Scientist: Which surface does this minibinder cover on its target, an (S)-ureidoglycine aminohydrolase cupin domain-containing protein from Actinomycetota?

Target: MTKTPKAITTDVASLRDRMAPDPEQPSGVAGPWRYASLVDDPFEAGIWEAPVDSWREDGYPVDEFIVIIAGHLRLIEDDGTVLDLHAGDLGFVPQGWAGIWEVVEPVRKAYVVTT

Starting binder: MKKFHLEDVEGESSEEIRRFFEEMVDALIENGPIDKKRRKRYLAAAYILVALALTFTDVEDDDFEAEVEKLIKEVKRE

A model of the two together, with the target as the first chain:
Amino acid sequence: MTKTPKAITTDVASLRDRMAPDPEQPSGVAGPWRYASLVDDPFEAGIWEAPVDSWREDGYPVDEFIVIIAGHLRLIEDDGTVLDLHAGDLGFVPQGWAGIWEVVEPVRKAYVVTT
Amino acid sequence: MKKFHLEDVEGESSEEIRRFFEEMVDALIENGPIDKKRRKRYLAAAYILVALALTFTDVEDDDFEAEVEKLIKEVKRE
């Protein structure tokens, strides 16, 4: 359930201190997979961190804007197109996207998702 | 899928940052990833993203944050 949206300025400075284990990740990876949300409904926005890992997406459920703060994230489309995102790069992943997420170097990203 | 570089907005006024993201969203609409009818939603999403990213650069911009709050309200009305 979403909470009442907060003013973005009241929570942004404390975001790093609110990082917690990502509830969407498997048991046993809680430490490196961390996440903190700032804005709820109609968006979800926050910070996400992940270790070197790789997984397949069969139909991304949301539209997502990403900026990479640190590390190296790679997206591999089903047609073979590869997008490499490093610190300072901004990406957009559309709803319905299918392909492979690859964390090539431990990554920290800011993100905003919406349906 | 598109790649942009955050450096392009660093150090700019809130109006220039807004223009950059308007152009980015319009490019995404023109090239097919997003629906023109949802322009305000994607612009709000892009602005929220930049606000989060700016917390890591020691830049504060009250006008930019106000624009984000305004856009969120407009999206909620859609």

Colleague: A largely hydrophobic face of strands, including target F43, F65, V67, L90, F92 and V112, with charged residues around it. The binder's second helix lies across that face, and its N-terminal segment pairs with an edge strand. All structures and binding outcomes here are computed, with no affinity measurements behind them.

Scientist: Taking the starting binder as the reference, does L6Y/R38E/A45E/L49E leave binding unchanged?

Colleague: No, predicted binding goes down, and no reliable pose emerges. Binder A45 and L49 in the second helix sit against target F65 and V112, where burying carboxylates is probably costly. The candidate also reverses the charge of R38, which pairs with target D63, and enlarges L6 beside target G88, so the blame can't be assigned.

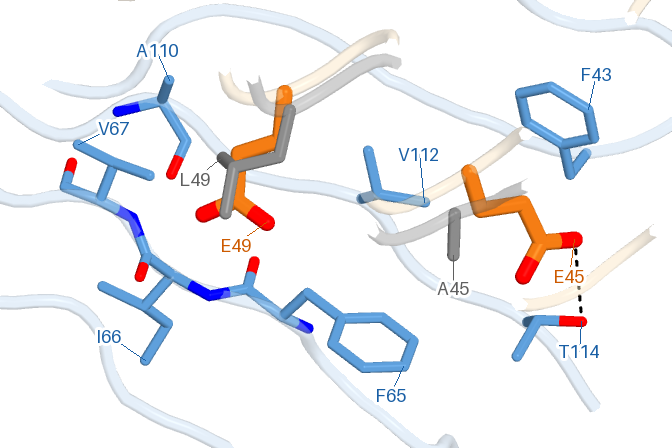
L49E and A45E near target F43, F65, V67 and V112, with old side chains gray, new ones orange and target residues blue. The close-ups each come from a single predicted structure, whose polar contacts are dashed; the text follows the consensus of the predictions, so the two can differ.

Scientist: R38E/Y42L: keep or toss?

Colleague: Toss; predicted binding worsens, with no dependable pose. In the reference, binder R38 forms a salt bridge with target D63 and Y42 hydrogen-bonds to it. Glutamate would repel that aspartate, and leucine has no side-chain donor to offer it.

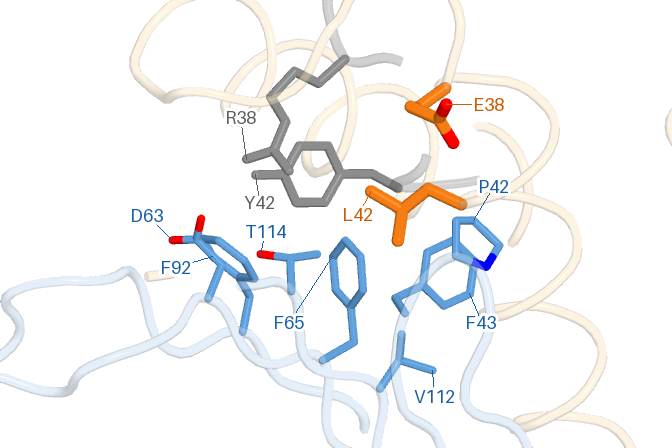
Y42L and R38E near target D63, F65 and F92.

Scientist: Suppose I say L52I/V75I would impair recognition of the target. True?

Colleague: Not true; predicted recognition holds steady. Binder I52 keeps the leucine's contacts with target A45, G46 and A110 and adds L38, while I75 in the third helix still touches target P42 and F43. These conservative swaps seem tolerated, but the reference stays.

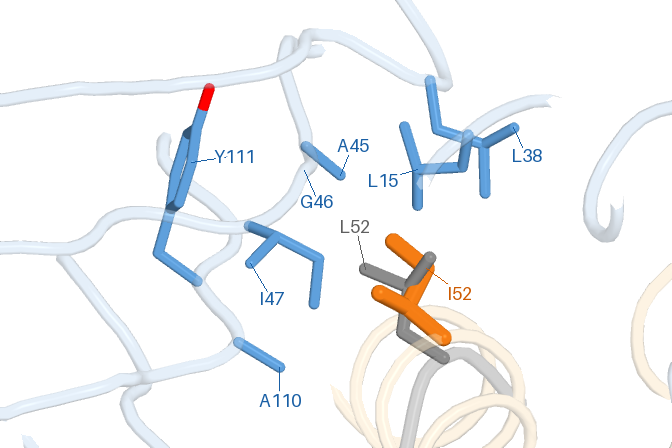
L52I near target L38, A45, G46 and A110.

Scientist: Does R38D/E65K/E69R/V75L make a better or a worse binder?

Colleague: A worse one, by prediction, and its placement is uncertain. Binder E65, E69 and V75 lie along the third helix, near target I8, T9 and F43 respectively. Their mutations may matter, but an acid again replaces the arginine that pairs with target D63.

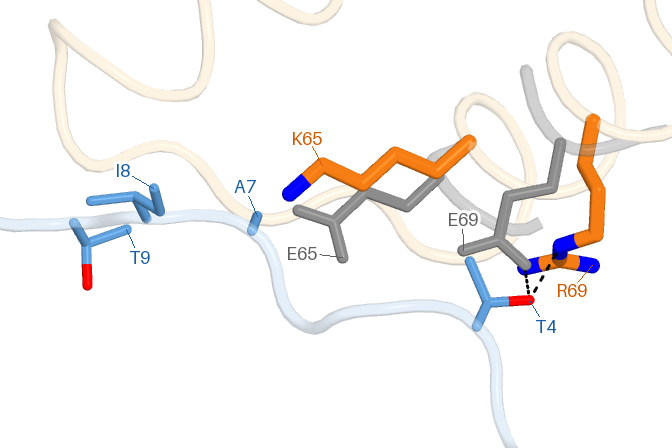
E65K and E69R near target A7, I8 and T9.

Scientist: What's the verdict on E7K/A45R?

Colleague: Unfavourable, with weaker predicted binding and no trustworthy pose. Binder E7 only grazes target G88, whereas A45 nestles among target F43, F65 and V112. A long, charged arginine in that hydrophobic space is the likelier culprit.

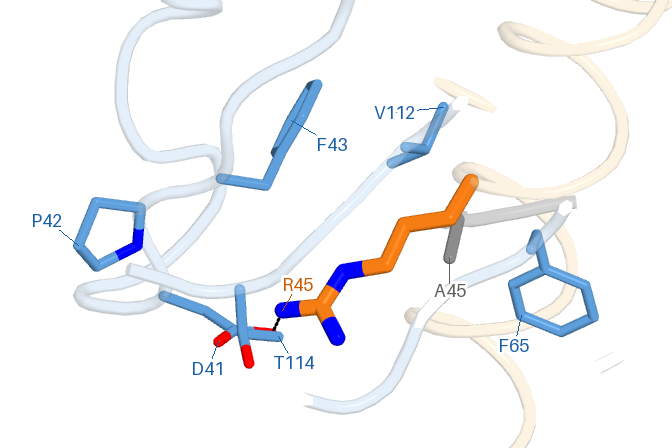
A45R near target F43, F65 and V112.

Scientist: In which direction does K3R/A45L/A51E/F56H push binding?

Colleague: Downward, in the prediction, with no settled pose. Arginine could preserve binder K3's salt bridge with target D89, but leucine may crowd position 45 despite being hydrophobic. A51E also puts charge near target I8, and F56H alters a ring lying against target R16, I47 and I69.

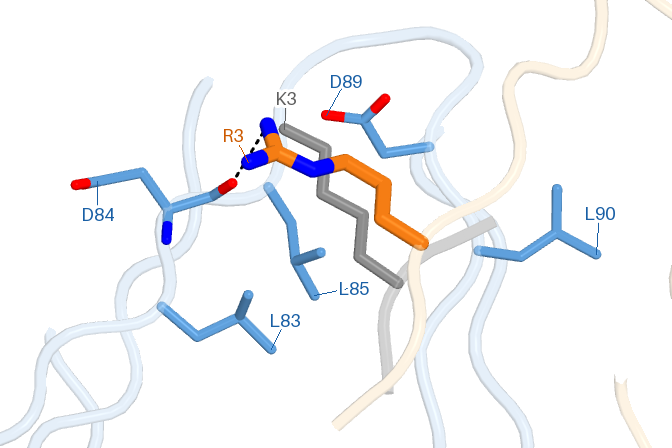
K3R near target L83, D84, L85 and D89.

Scientist: Is binding unchanged by R41E/A46S/L49Y/A51G?

Colleague: No, it is predicted to fall, and the pose is unresolved. All these sit in the second helix. Glutamate replaces binder R41, which hydrogen-bonds to target T114, and tyrosine may be too bulky for L49's place among target F65, V67 and V112. Serine and glycine could also weaken the helix.

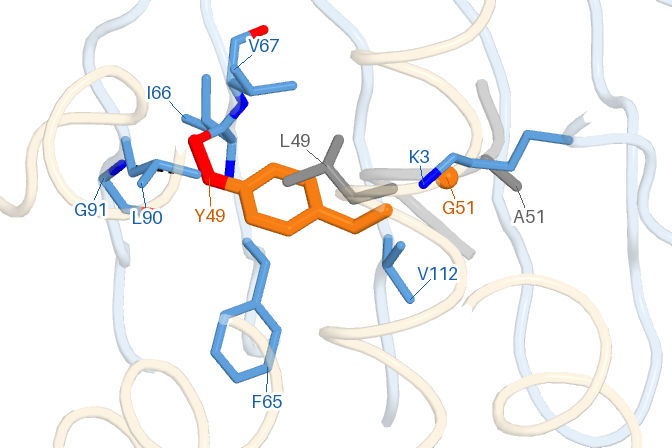
L49Y and A51G, with target F65, V67, L90 and V112.

Scientist: Keep or toss F56E/I72Y?

Colleague: Keep; predicted binding improves, making this the reference. At the end of the second helix, E56 gives up the phenylalanine's contacts with target R16 and I47, retains I69 and forms a salt bridge with R108. Binder Y72 reaches target D11 and V12, where isoleucine had no lasting contact. Either could explain the gain, which comes despite binder F4 and F21 leaving target L90.

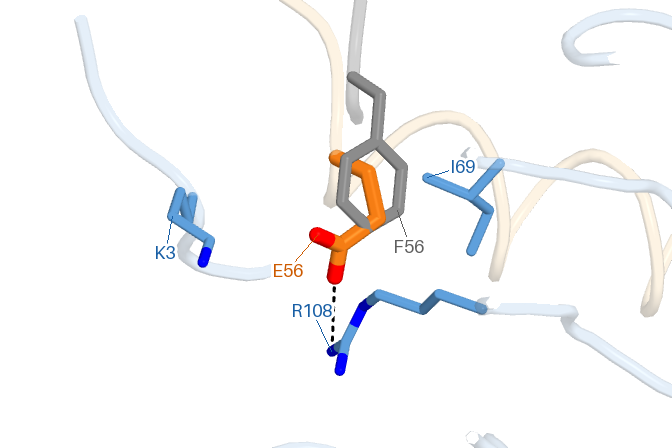
F56E near target I69 and R108, with the old binder laid onto the new pose.

Scientist: Would K3I/A45Y impair recognition?

Colleague: Yes, predicted recognition is severely impaired, and no convincing pose remains. Isoleucine cannot replace binder K3's salt bridge with target D89, and tyrosine asks for far more room than A45 occupies against target F43 and F65.

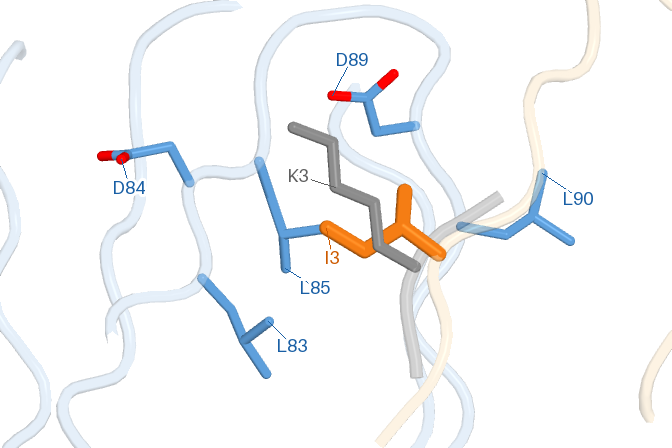
K3I near target L83, L85 and D89.

Scientist: Better or worse with F20Y/M24F?

Colleague: A much better binder, as modelled, and the new reference. Both are in the first helix. Binder M24 only brushes target L90, while F24 rests against both F65 and L90, plausibly filling a hydrophobic gap. Position 20 has no steady contact before or after, though an indirect effect is possible. Binder H5 also gains a hydrogen bond to the backbone of target A87.

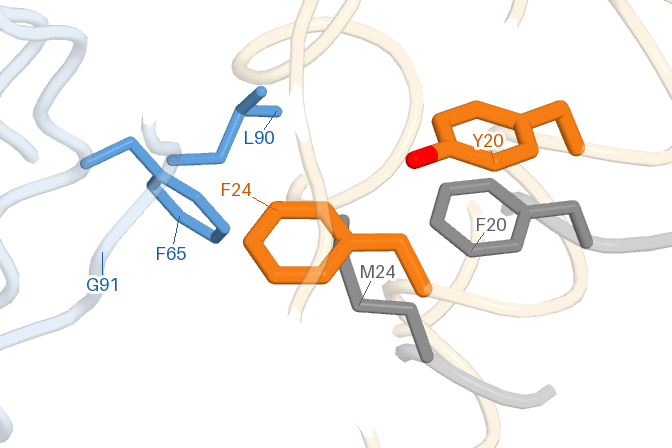
M24F and F20Y, with target F65, L90 and G91.

Scientist: Your verdict on I48Y/E69K?

Colleague: Strongly unfavourable: predicted binding is far weaker, with no credible pose. Binder I48 touches target V112, where a broad ring may not fit. E69 touches target V12 and hydrogen-bonds to the backbone of A13. Lysine could lose that bond, although it would remove the repulsion with target D11.

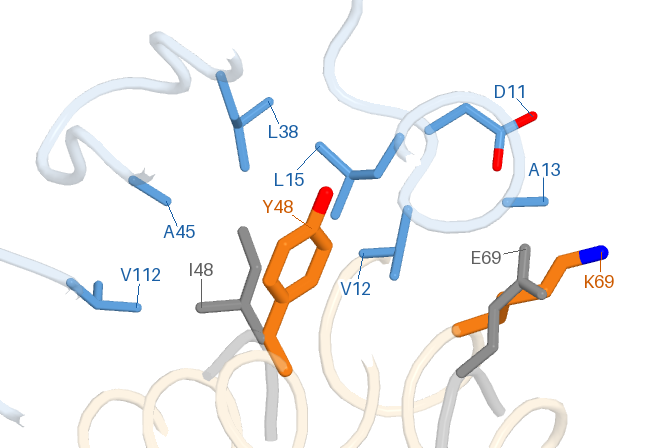
I48Y and E69K laid onto the earlier design's pose, near target D11, V12, A13 and V112.

Scientist: Which way does L49Y/E56L/E60Q/Y72K push binding?

Colleague: Sharply downward, by prediction, and the pose shifts. Binder Y49 keeps only target V67 and V112 from the leucine's broad patch, suggesting a poor fit. E56L and E60Q remove salt bridges with target R108 and R16 respectively. Binder K72 pairs with target D40 but loses the tyrosine's contact with V12.

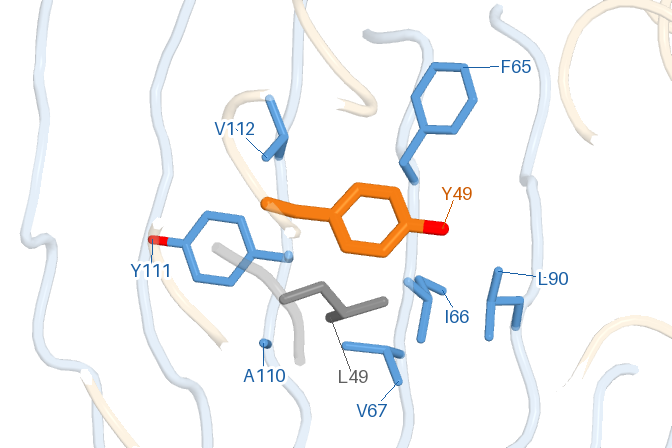
L49Y near target F65, V67, A110 and V112.

Scientist: Does F24Y/Y42Q/A45S/K73Q leave binding as it is?

Colleague: No, predicted binding drops steeply, and the contacts don't fully explain why. Binder Y24 still meets target F65 and L90, Q42 still hydrogen-bonds to target D63, and position 73 stays out of contact. S45 does lose target F43. Placing hydroxyls at 24 and 45 against hydrophobic surface may be the cost.

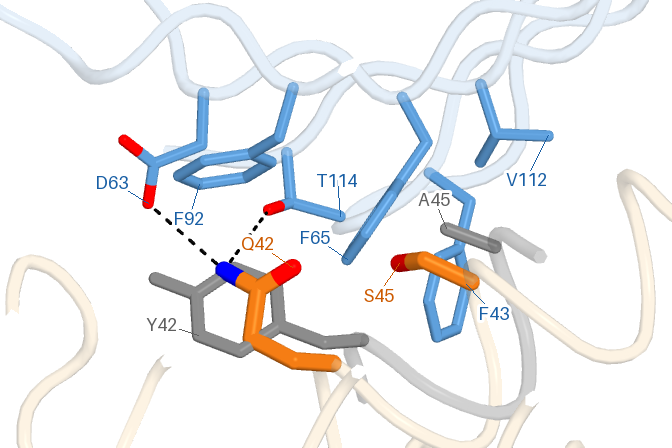
Y42Q and A45S near target F43, D63, F65 and T114.

Scientist: And I48K/L49V, keep or toss?

Colleague: Keep; computed binding improves, so this becomes the reference. Binder K48 retains target V112 and forms a salt bridge with D40. Lysine probably suits this spot because its hydrocarbon stem covers hydrophobic surface while its tip reaches the acid. The smaller V49 keeps the leucine's contacts, from target F65 to V112.

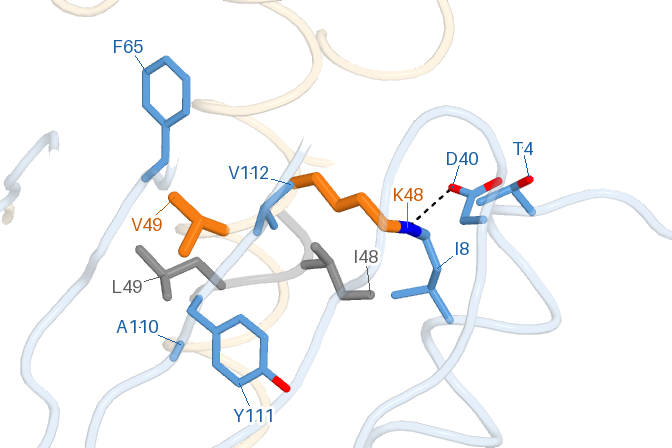
L49V and I48K near target D40, F65, A110 and V112.

Scientist: True or false: P33M/E69R would impair recognition?

Colleague: False; predicted recognition stays about level. In a binder loop, M33 touches target F92 where proline touched P94, seemingly an even trade. Position 69 has no steady contact here with either side chain. The reference stays.

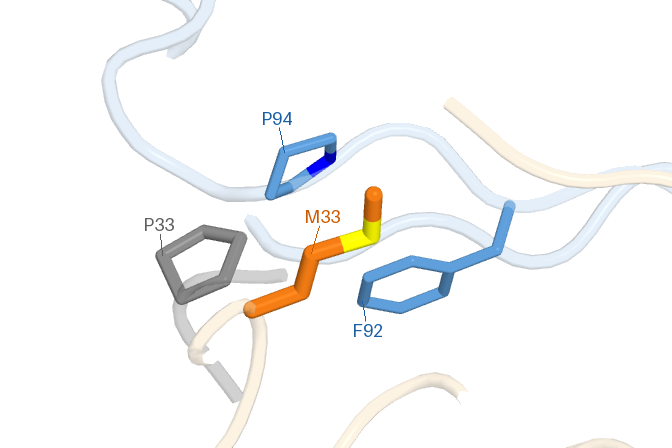
P33M near target F92 and P94.

Scientist: Is the binder better or worse with F4M/A46P?

Colleague: Far worse, the prediction says. Binder M4 keeps the backbone hydrogen bond with target L90, and P46 still touches target F65. But the pose shifts, and binder K48 loses its salt bridge with target D40. Proline lacks the amide hydrogen a helix needs, so it probably distorts the second helix.

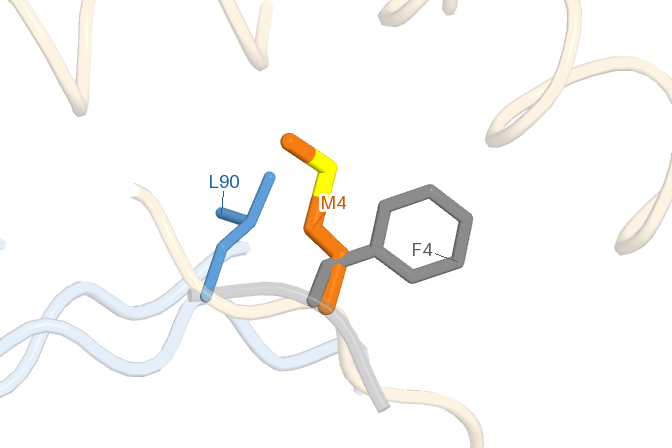
F4M beside target L90.

Scientist: What's the verdict on L6I/P33M/Y42K/A44L?

Colleague: Favourable: predicted binding improves, and this is now the reference. Binder K42 replaces the tyrosine's hydrogen bond to target D63 with a salt bridge, keeps F65 and bonds to the backbone of T115. Binder I6 trades target L90 for V67, M33 spans target F92 and P94, and L44 offers target F43 a larger side chain. The charge pairing is an attractive explanation, but no mutation is isolated.

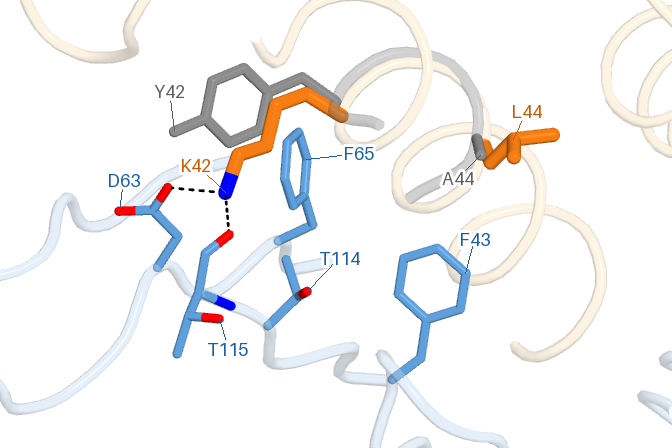
Y42K and A44L near target F43, D63, F65 and T115.

Scientist: In which direction does E56Q/E65H move binding?

Colleague: Downward, as predicted, so the reference stays. Binder E56 now pairs with target R16; neutral glutamine loses that salt bridge while touching target I47 and I69. Binder H65 gains contact with target I8, but R41 loses its hydrogen bonds to target T115. The missing charge plausibly contributes.

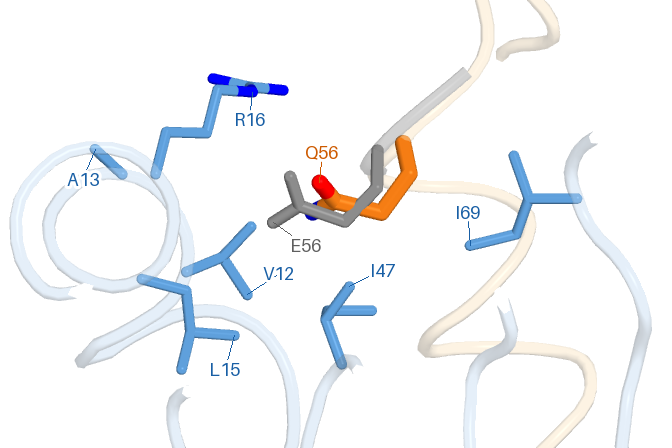
E56Q near target R16, I47 and I69.

Scientist: Which design comes out best overall?

Colleague: The one combining F56E/I72Y, F20Y/M24F, I48K/L49V and L6I/P33M/Y42K/A44L. It is predicted to bind far better than the starting binder, with a confidently modelled interface.

Its sequence: MKKFHIEDVEGESSEEIRRYFEEFVDALIENGMIDKKRRKRKLLAAYKVVALALTETDVEDDDFEAEVEKLYKEVKRE

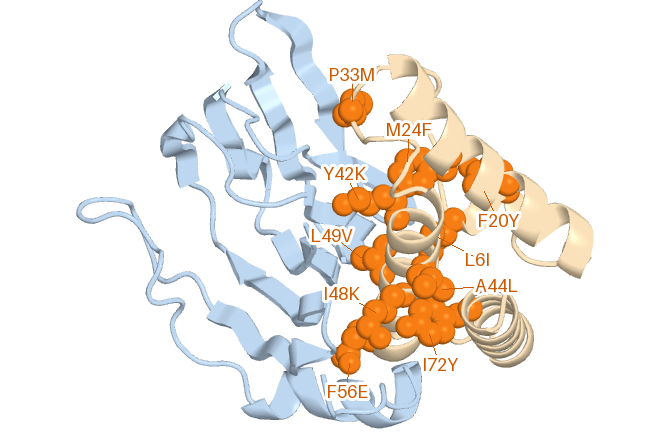
The whole final complex, with the target pale blue, the binder pale orange and side chains that differ from the start as orange spheres.

Scientist: So what does this target want from a binder?

Colleague: The predictions favor a close-fitting hydrophobic centre: alanine at binder 45, a modest aliphatic residue such as valine at 49, leucine or isoleucine at 52, and phenylalanine at 24 against target F65 and L90. Around it they favor complementary charges, with binder K3 facing target D89, K42 facing D63, K48 facing D40 and E56 facing R16. Binder residues 4 and 6 hold the edge strand through backbone hydrogen bonds, while R41 grips the target's C-terminus and Y72 covers target I8.

They argue against larger or polar residues at binder 45, charge or aromatic bulk at 49, acids at 38 near target D63, and proline within the second helix. Since every candidate changes several positions, these preferences are inferred from combinations.